User: The target is Toxin CcdB.

Target sequence: MLRRSGAERRCARKHVYPNPSKTSKAHYPYLVNIQSPLLTDLATRLVIPLGKRSAFGGQAMQGVTPEIAFDGEELLLLTPQISSVSEKHLKNPAGSLAHLRDQIVGALDLAITGI

Starting binder: NNLSAAEALRIMRQFFRNLKPQVQDIFAKLRRRADDDDDDDDDDDEDAAAKFFYKILEKMKKKFEELVEKYDDDELKKEFKKRRRELLYLLLFN

Structure prediction before any mutation:
């Protein structure tokens, strides 16, 4: 494998999936997989929900729950709601947020420091 | 009591080096749980990775506070935040 910059490896991840839960999908249409690529053999994935602005806009916190654009819609990265799901439920990726890696890490960094 | 810059950096570097085995150990536990065909006692499975992730974040927060208390310096704070972001990148994107 050719040696490449770390940015290229990061761009291959952070896939966005339709939320498999019929009951929560109306407010959380997507989940983003933030799982490390080093852990691809695990049966579970660490995910952050993408919530509709109409449902969660009153709970937005600058930098911690940033607004992101996906599929023509403005959504919130609901960083405090990180959870783990079975990889079997994450099918048919709809896209990727790898290009927002700084925003994702910044949201996590703010969540732990309260800066 | 107080720390020199070299001591603070050494402690900080050792702290981040120690996190890698902890991550591997917890991920091995998560793999074993997934192999058990979604144990019906599932209050730990979906929360375990998130709880572990939050535990690592809390460890970094506490270590930052401890180091700054013993060596309150803007360059130390910048270096710690840089390594914290590098760990987050490693944990999430590598």
């Amino acid at each position: 494998m050719l040696r490449r910059s770390g940015a290229e490896r990061r761009c291959a991840r952070k896939h966005v999936y339709p939320n498999p839960s019929k009951t929560s999908k109306a407010h959380y249409p997507y989940l983003v997989n933030i799982q490390s690529p080093l852990l691809t053999d695990l049966a579970t994935r660490l995910v952050i929900p993408l919530g509709k602005r109409s449902a969660f806009g009153g709970q937005a916190m600058q930098g911690v729950t940033p607004e992101i654009a996906f599929d023509g819609e403005e959504l919130l990265l609901l960083t405090p709601q990180i959870s783990s799901v079975s990889e079997k439920h994450l099918k048919n990726p709809a896209g990727s947020l790898a290009h927002l890696r700084d925003q994702i890490v910044g949201a996590l960094d703010l969540a732990i420091t309260g800066i | 009591n107080n720390l020199s810059a070299a001591e603070a950096l050494r402690i900080m570097r050792q702290f981040f080096r120690n996190l890698k085995p902890q991550v591997q150990d917890i991920f091995a536990k998560l793999r074993r749980r997934a192999d058990d065909d979604d144990d019906d006692d599932d209050d730990d499975d979906e929360d375990a990775a998130a709880k572990f992730f939050y535990k690592i974040l809390e460890k970094m927060k506490k270590k930052f506070e401890e180091l700054v208390e013993k060596y309150d310096d803007d360059e130390l704070k910048k270096e710690f935040k840089k390594r914290r972001r590098e760990l987050l990148y490693l944990l999430l994107f590598n």

Reply: None of these binders has been made or tested, so all structures and binding effects are predictions.

User: Does L92->E strengthen the binder's hold on the target?

Reply: No, predicted binding gets much weaker. L92 rests against the target's I34 and makes a backbone hydrogen bond to K14. With glutamate there is no reliable binding pose, perhaps because charge suits that nonpolar contact poorly.

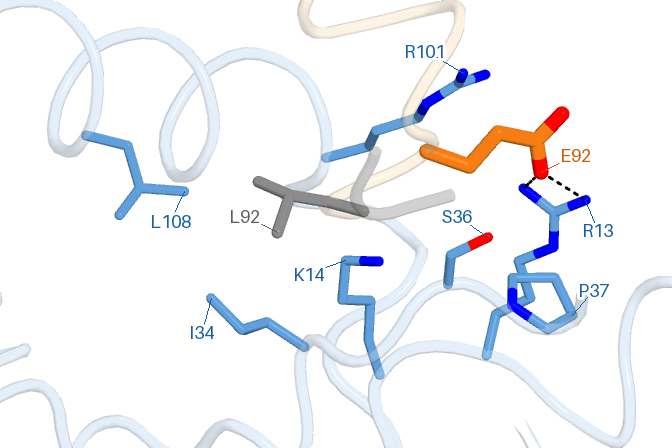
L92->E near the target's K14 and I34, with the old side chain gray, the new one orange and target residues blue. Dashes in these pictures mark polar contacts in a single prediction; a bond that most other predictions lack is treated as absent in the text.

User: How would binding shift with R84->Y?

Reply: It would likely weaken. R84, in helix 3, forms a salt bridge with the target's D109 and touches I112. The variant's placement is uncertain; a rigid ring may fit badly here.

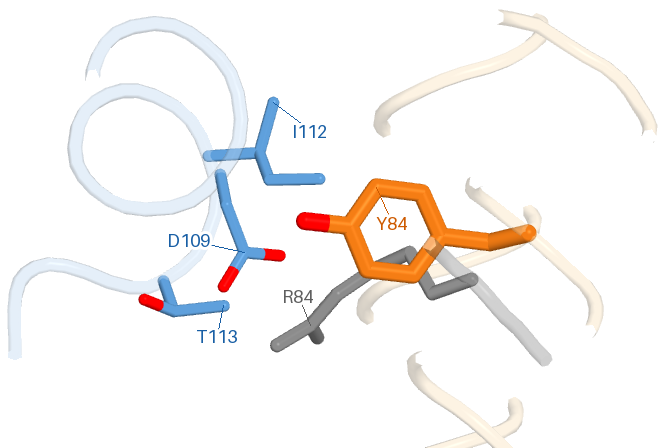
R84->Y overlaid on the parent's pose, beside the target's D109, I112 and T113.

User: Would swapping the parent sequence for the F93->A variant be an improvement?

Reply: No, a predicted setback. F93 spreads across the target's K14, R101, I104 and V105. Alanine probably cannot cover that surface, and no clear pose emerges.

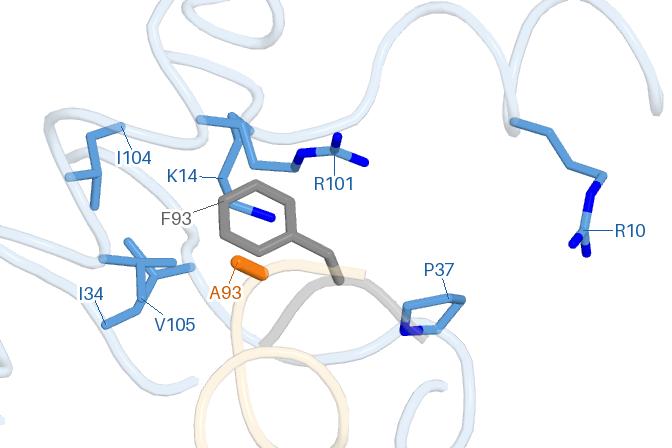
F93->A near the target's K14, R101, I104 and V105.

User: Do F53->V and Y89->F strengthen binding?

Reply: No, modelled binding gets much weaker, with no dependable pose. F53 fills the target's greasy L46, I82 and L108 patch, while Y89 lies against R101 and V105 and hydrogen-bonds to D102. Lost bulk, the lost hydroxyl or both could be responsible.

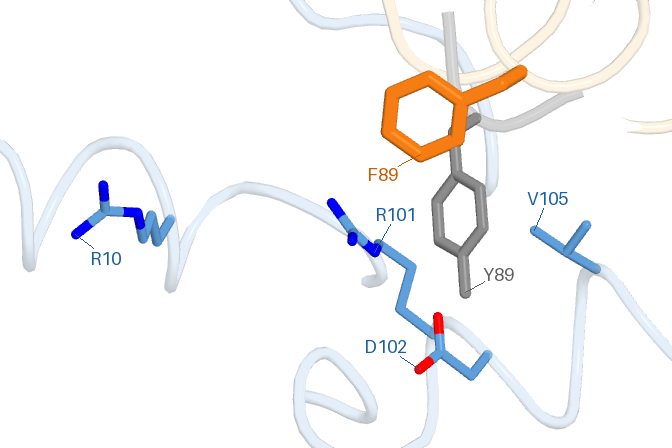
Y89->F near the target's R101, D102 and V105.

User: How would binding shift with Y54->D?

Reply: It would likely weaken sharply. Y54, in helix 2, leans on the target's I82. A short, charged aspartate is probably a poor partner for isoleucine, and the binder can no longer be placed reliably.

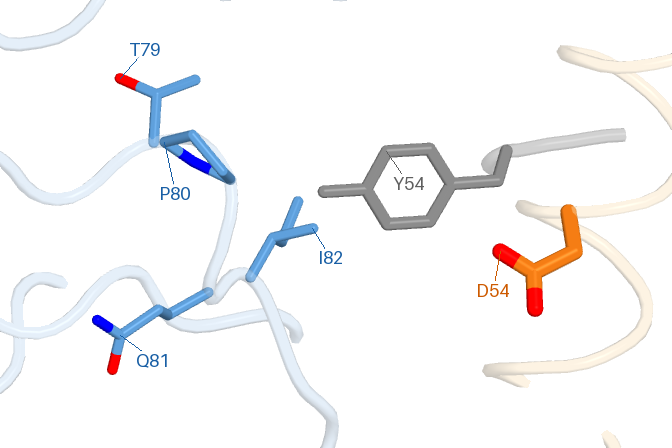
Y54->D beside the target's Q81 and I82.

User: Would the variant with R31->I and L57->E improve on the parent sequence?

Reply: No, a large predicted setback, with an unresolved pose. R31 only grazes the target's D41 and L42, while L57 sits against I112. Charge beside that isoleucine is the likelier problem, though the edits come together.

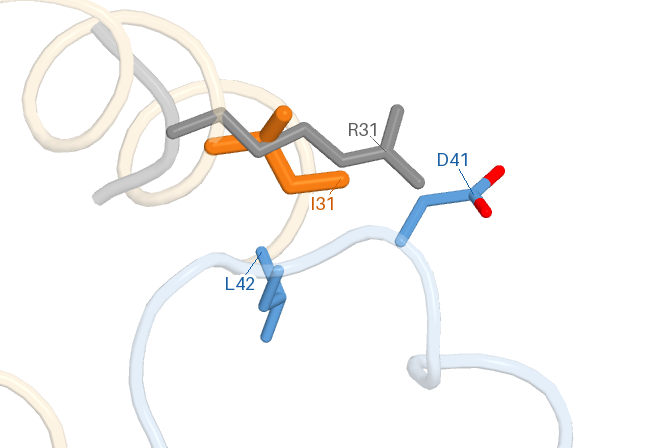
R31->I near the target's D41 and L42.

User: Does R84->V strengthen the hold?

Reply: Yes, it greatly strengthens predicted binding and becomes the parent sequence. Valine gives up the salt bridge and the contact with the target's I112 but still touches D109. The binder's M60 now reaches I112, and its F64 reaches T113 and I115. A compact side chain may let helix 2 settle closer than arginine or tyrosine allows.

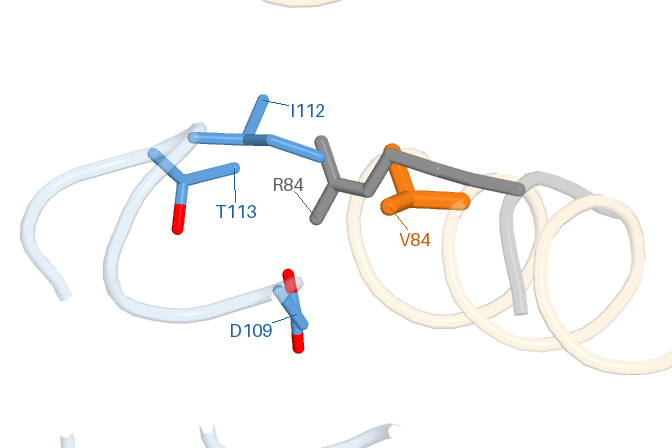
R84->V beside the target's D109, I112 and T113.

User: How would binding shift with D35->A and L91->M?

Reply: It would probably strengthen, and both edits carry forward. D35 sits near the target's like-charged D41, whereas alanine makes no lasting contact. Position 91 skims the target's S36 either way. The binder's E46 gains contact with T44, while its L88 leaves D109. Relieved repulsion is plausible, but neither edit is isolated.

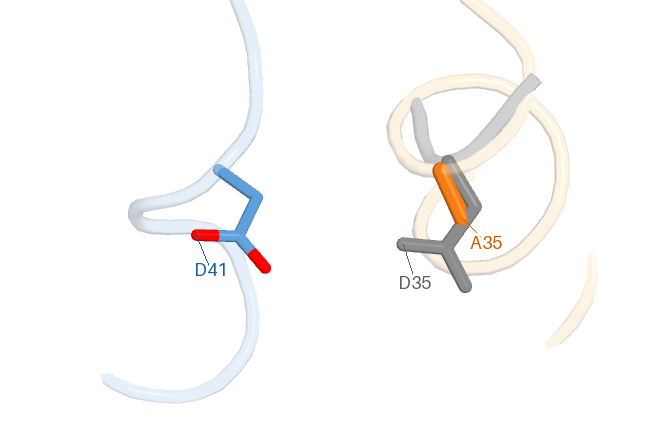
D35->A near the target's D41.

User: Would the variant with M60->Y and F64->H be an improvement?

Reply: No, a large predicted setback, with no trustworthy pose. M60 covers the target's I112, and F64 covers T113 and I115. Tyrosine may crowd the site, or histidine may be too polar.

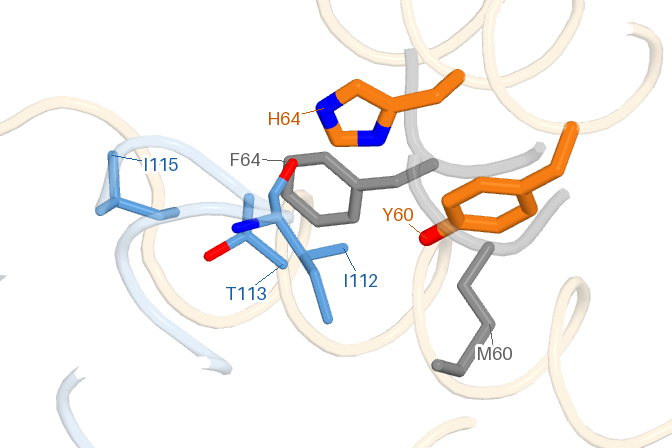
M60->Y and F64->H overlaid on the parent's pose, near the target's I112, T113 and I115.

User: Do F27->S and N94->Y strengthen binding?

Reply: No, predicted binding gets weaker. F27, in helix 1, lies against the target's S36 and L39, while serine hardly reaches L39. The binder's L30 also loses L39, and its R31 loses a hydrogen bond to the L38 backbone. Y94 hydrogen-bonds to the target's R101, unlike the loosely engaged asparagine, but apparently cannot compensate.

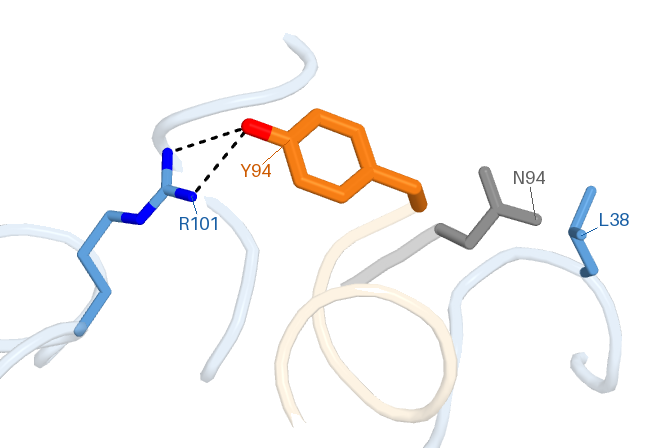
N94->Y near the target's L38 and R101.

User: How would binding shift with F64->Q and M91->D?

Reply: It would likely weaken greatly, and the pose becomes uncertain. M91 only brushes the target's S36, so losing the F64 ring against T113 and I115 seems the likelier cause, though the new charge could contribute.

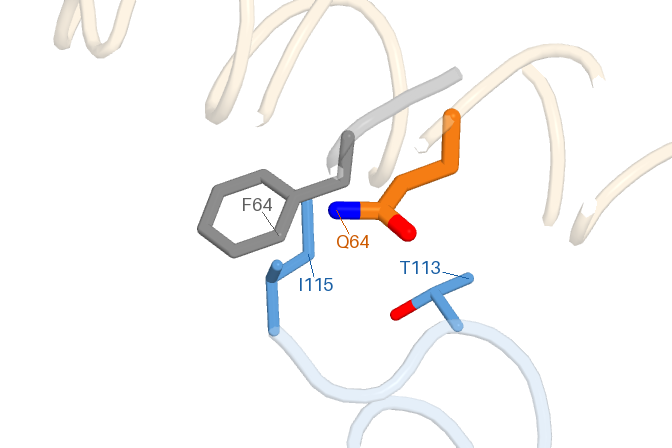
F64->Q beside the target's T113 and I115.

User: Would the variant with R31->I and N94->E beat the parent sequence?

Reply: No, it is predicted to be a lateral change, so the parent stays. Isoleucine keeps contact with the target's L38 but loses the hydrogen bond to its backbone, and position 94 remains peripheral. This tolerance points toward L57->E as the trouble in the earlier step with R31->I.

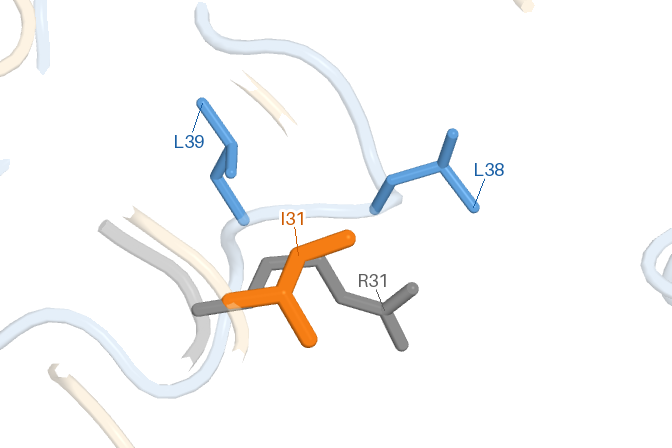
R31->I near the target's L38 and L39.

User: Do D47->N and L57->M strengthen the hold?

Reply: No, modelled binding stays roughly where it was, and neither is kept. Position 47 just skims the target's S84 either way. Methionine retains the target's I112 and adds L108, suggesting that position 57 accepts another nonpolar side chain.

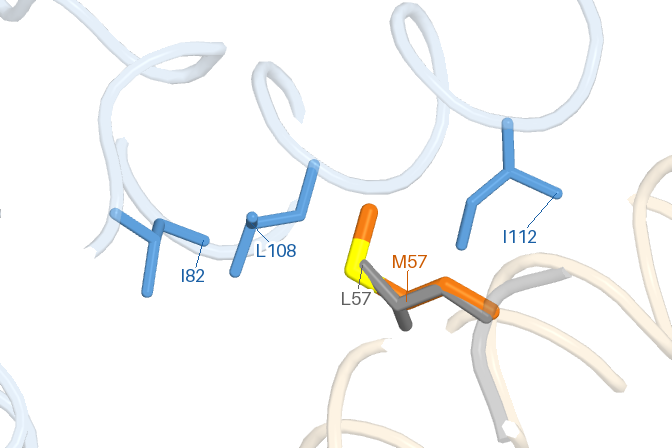
L57->M near the target's I82, L108 and I112.

User: How would binding shift with F27->L and F64->E?

Reply: It would likely weaken substantially. L27 keeps the target's L39 but loses S36, and E64 keeps T113 but loses I115. Both edits trade an aromatic ring for less coverage, so either could contribute.

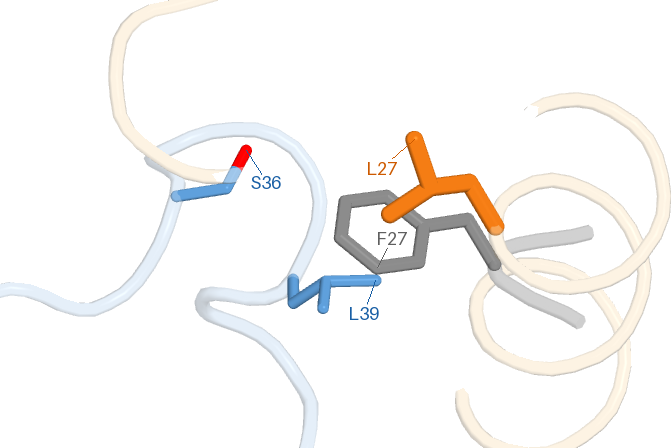
F27->L near the target's S36 and L39.

User: Would the variant with F27->Y and A50->L be an improvement?

Reply: Yes, a predicted improvement, and it becomes the parent sequence. Y27 keeps the target's S36 and L39 and adds L38. Where A50 scarcely reaches the target's L46 and S84, leucine nestles against both, plus I82 and S83. Fuller packing at either site could explain the gain.

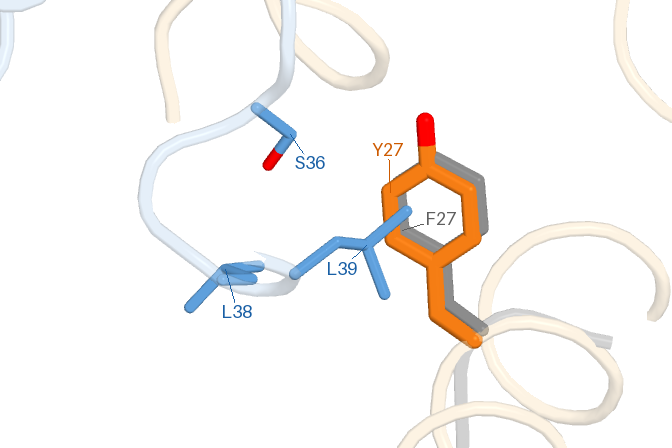
F27->Y beside the target's S36, L38 and L39.

User: Do Y27->E and F53->N strengthen binding?

Reply: No, predicted binding gets much weaker, without a credible pose. Y27 covers the target's S36, L38 and L39, and F53 covers L46, I82 and L108. Smaller polar side chains probably suit these largely greasy patches poorly.

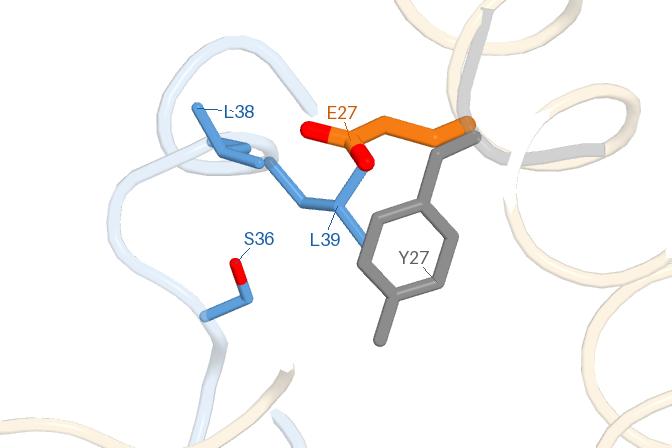
Y27->E overlaid on the parent's pose, near the target's S36, L38 and L39.

User: How would binding shift with F64->L?

Reply: It would likely weaken. Leucine holds the target's T113 but misses I115, and the binder's K81 loses its hydrogen bond to T113. This lone edit suggests that position 64 needs phenylalanine's reach as well as its nonpolar character.

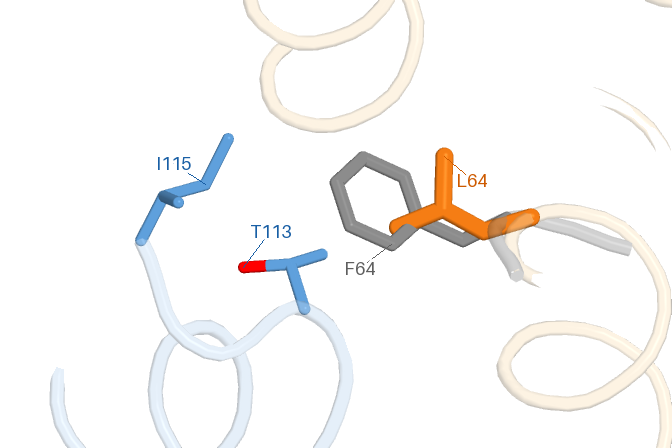
F64->L beside the target's T113 and I115.

User: Which design comes out best, and what does this target want?

Reply: The best carries F27->Y, D35->A, A50->L, R84->V and L91->M, and is predicted to bind far better than the start.

Final binder: NNLSAAEALRIMRQFFRNLKPQVQDIYAKLRRRAADDDDDDDDDDEDAALKFFYKILEKMKKKFEELVEKYDDDELKKEFKKRVRELLYLMLFN

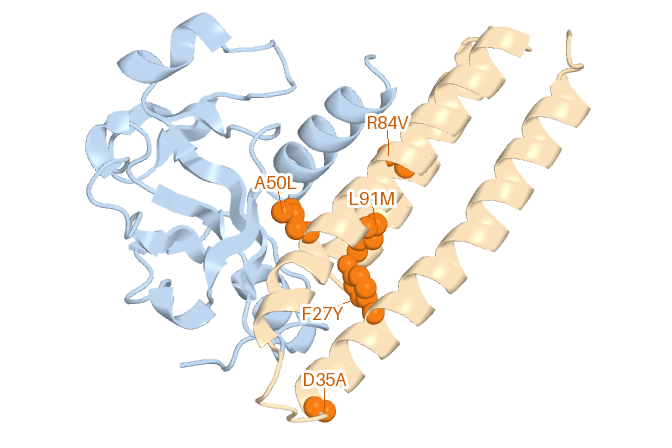
The final complex, with the target pale blue, the binder pale orange and side chains changed from the start as orange spheres.

The predictions favor broad nonpolar coverage. On helix 1, that means an aromatic at 27 against the target's L38 and L39. On helix 2, L50, F53 and Y54 cover the target's L46, I82 and L108 patch, leucine or methionine at 57 joins M60 on I112, and F64 spans T113 and I115. On helix 3, they favor compact valine at 84, with L92 against the target's I34 and F93 against R101 and V105. Polar support comes from the binder's K81 and R85 pairing with the target's D109, and Y89 bonding to D102.

They disfavor acidic residues at 54 and 92, and probably 57, tyrosine or arginine at 84, and smaller side chains at 64 and 93. An acid at 35, near the target's D41, is probably best avoided too. The preferences at 27, 35, 50, 53, 57, 60 and 89 are less certain, because they come from paired edits.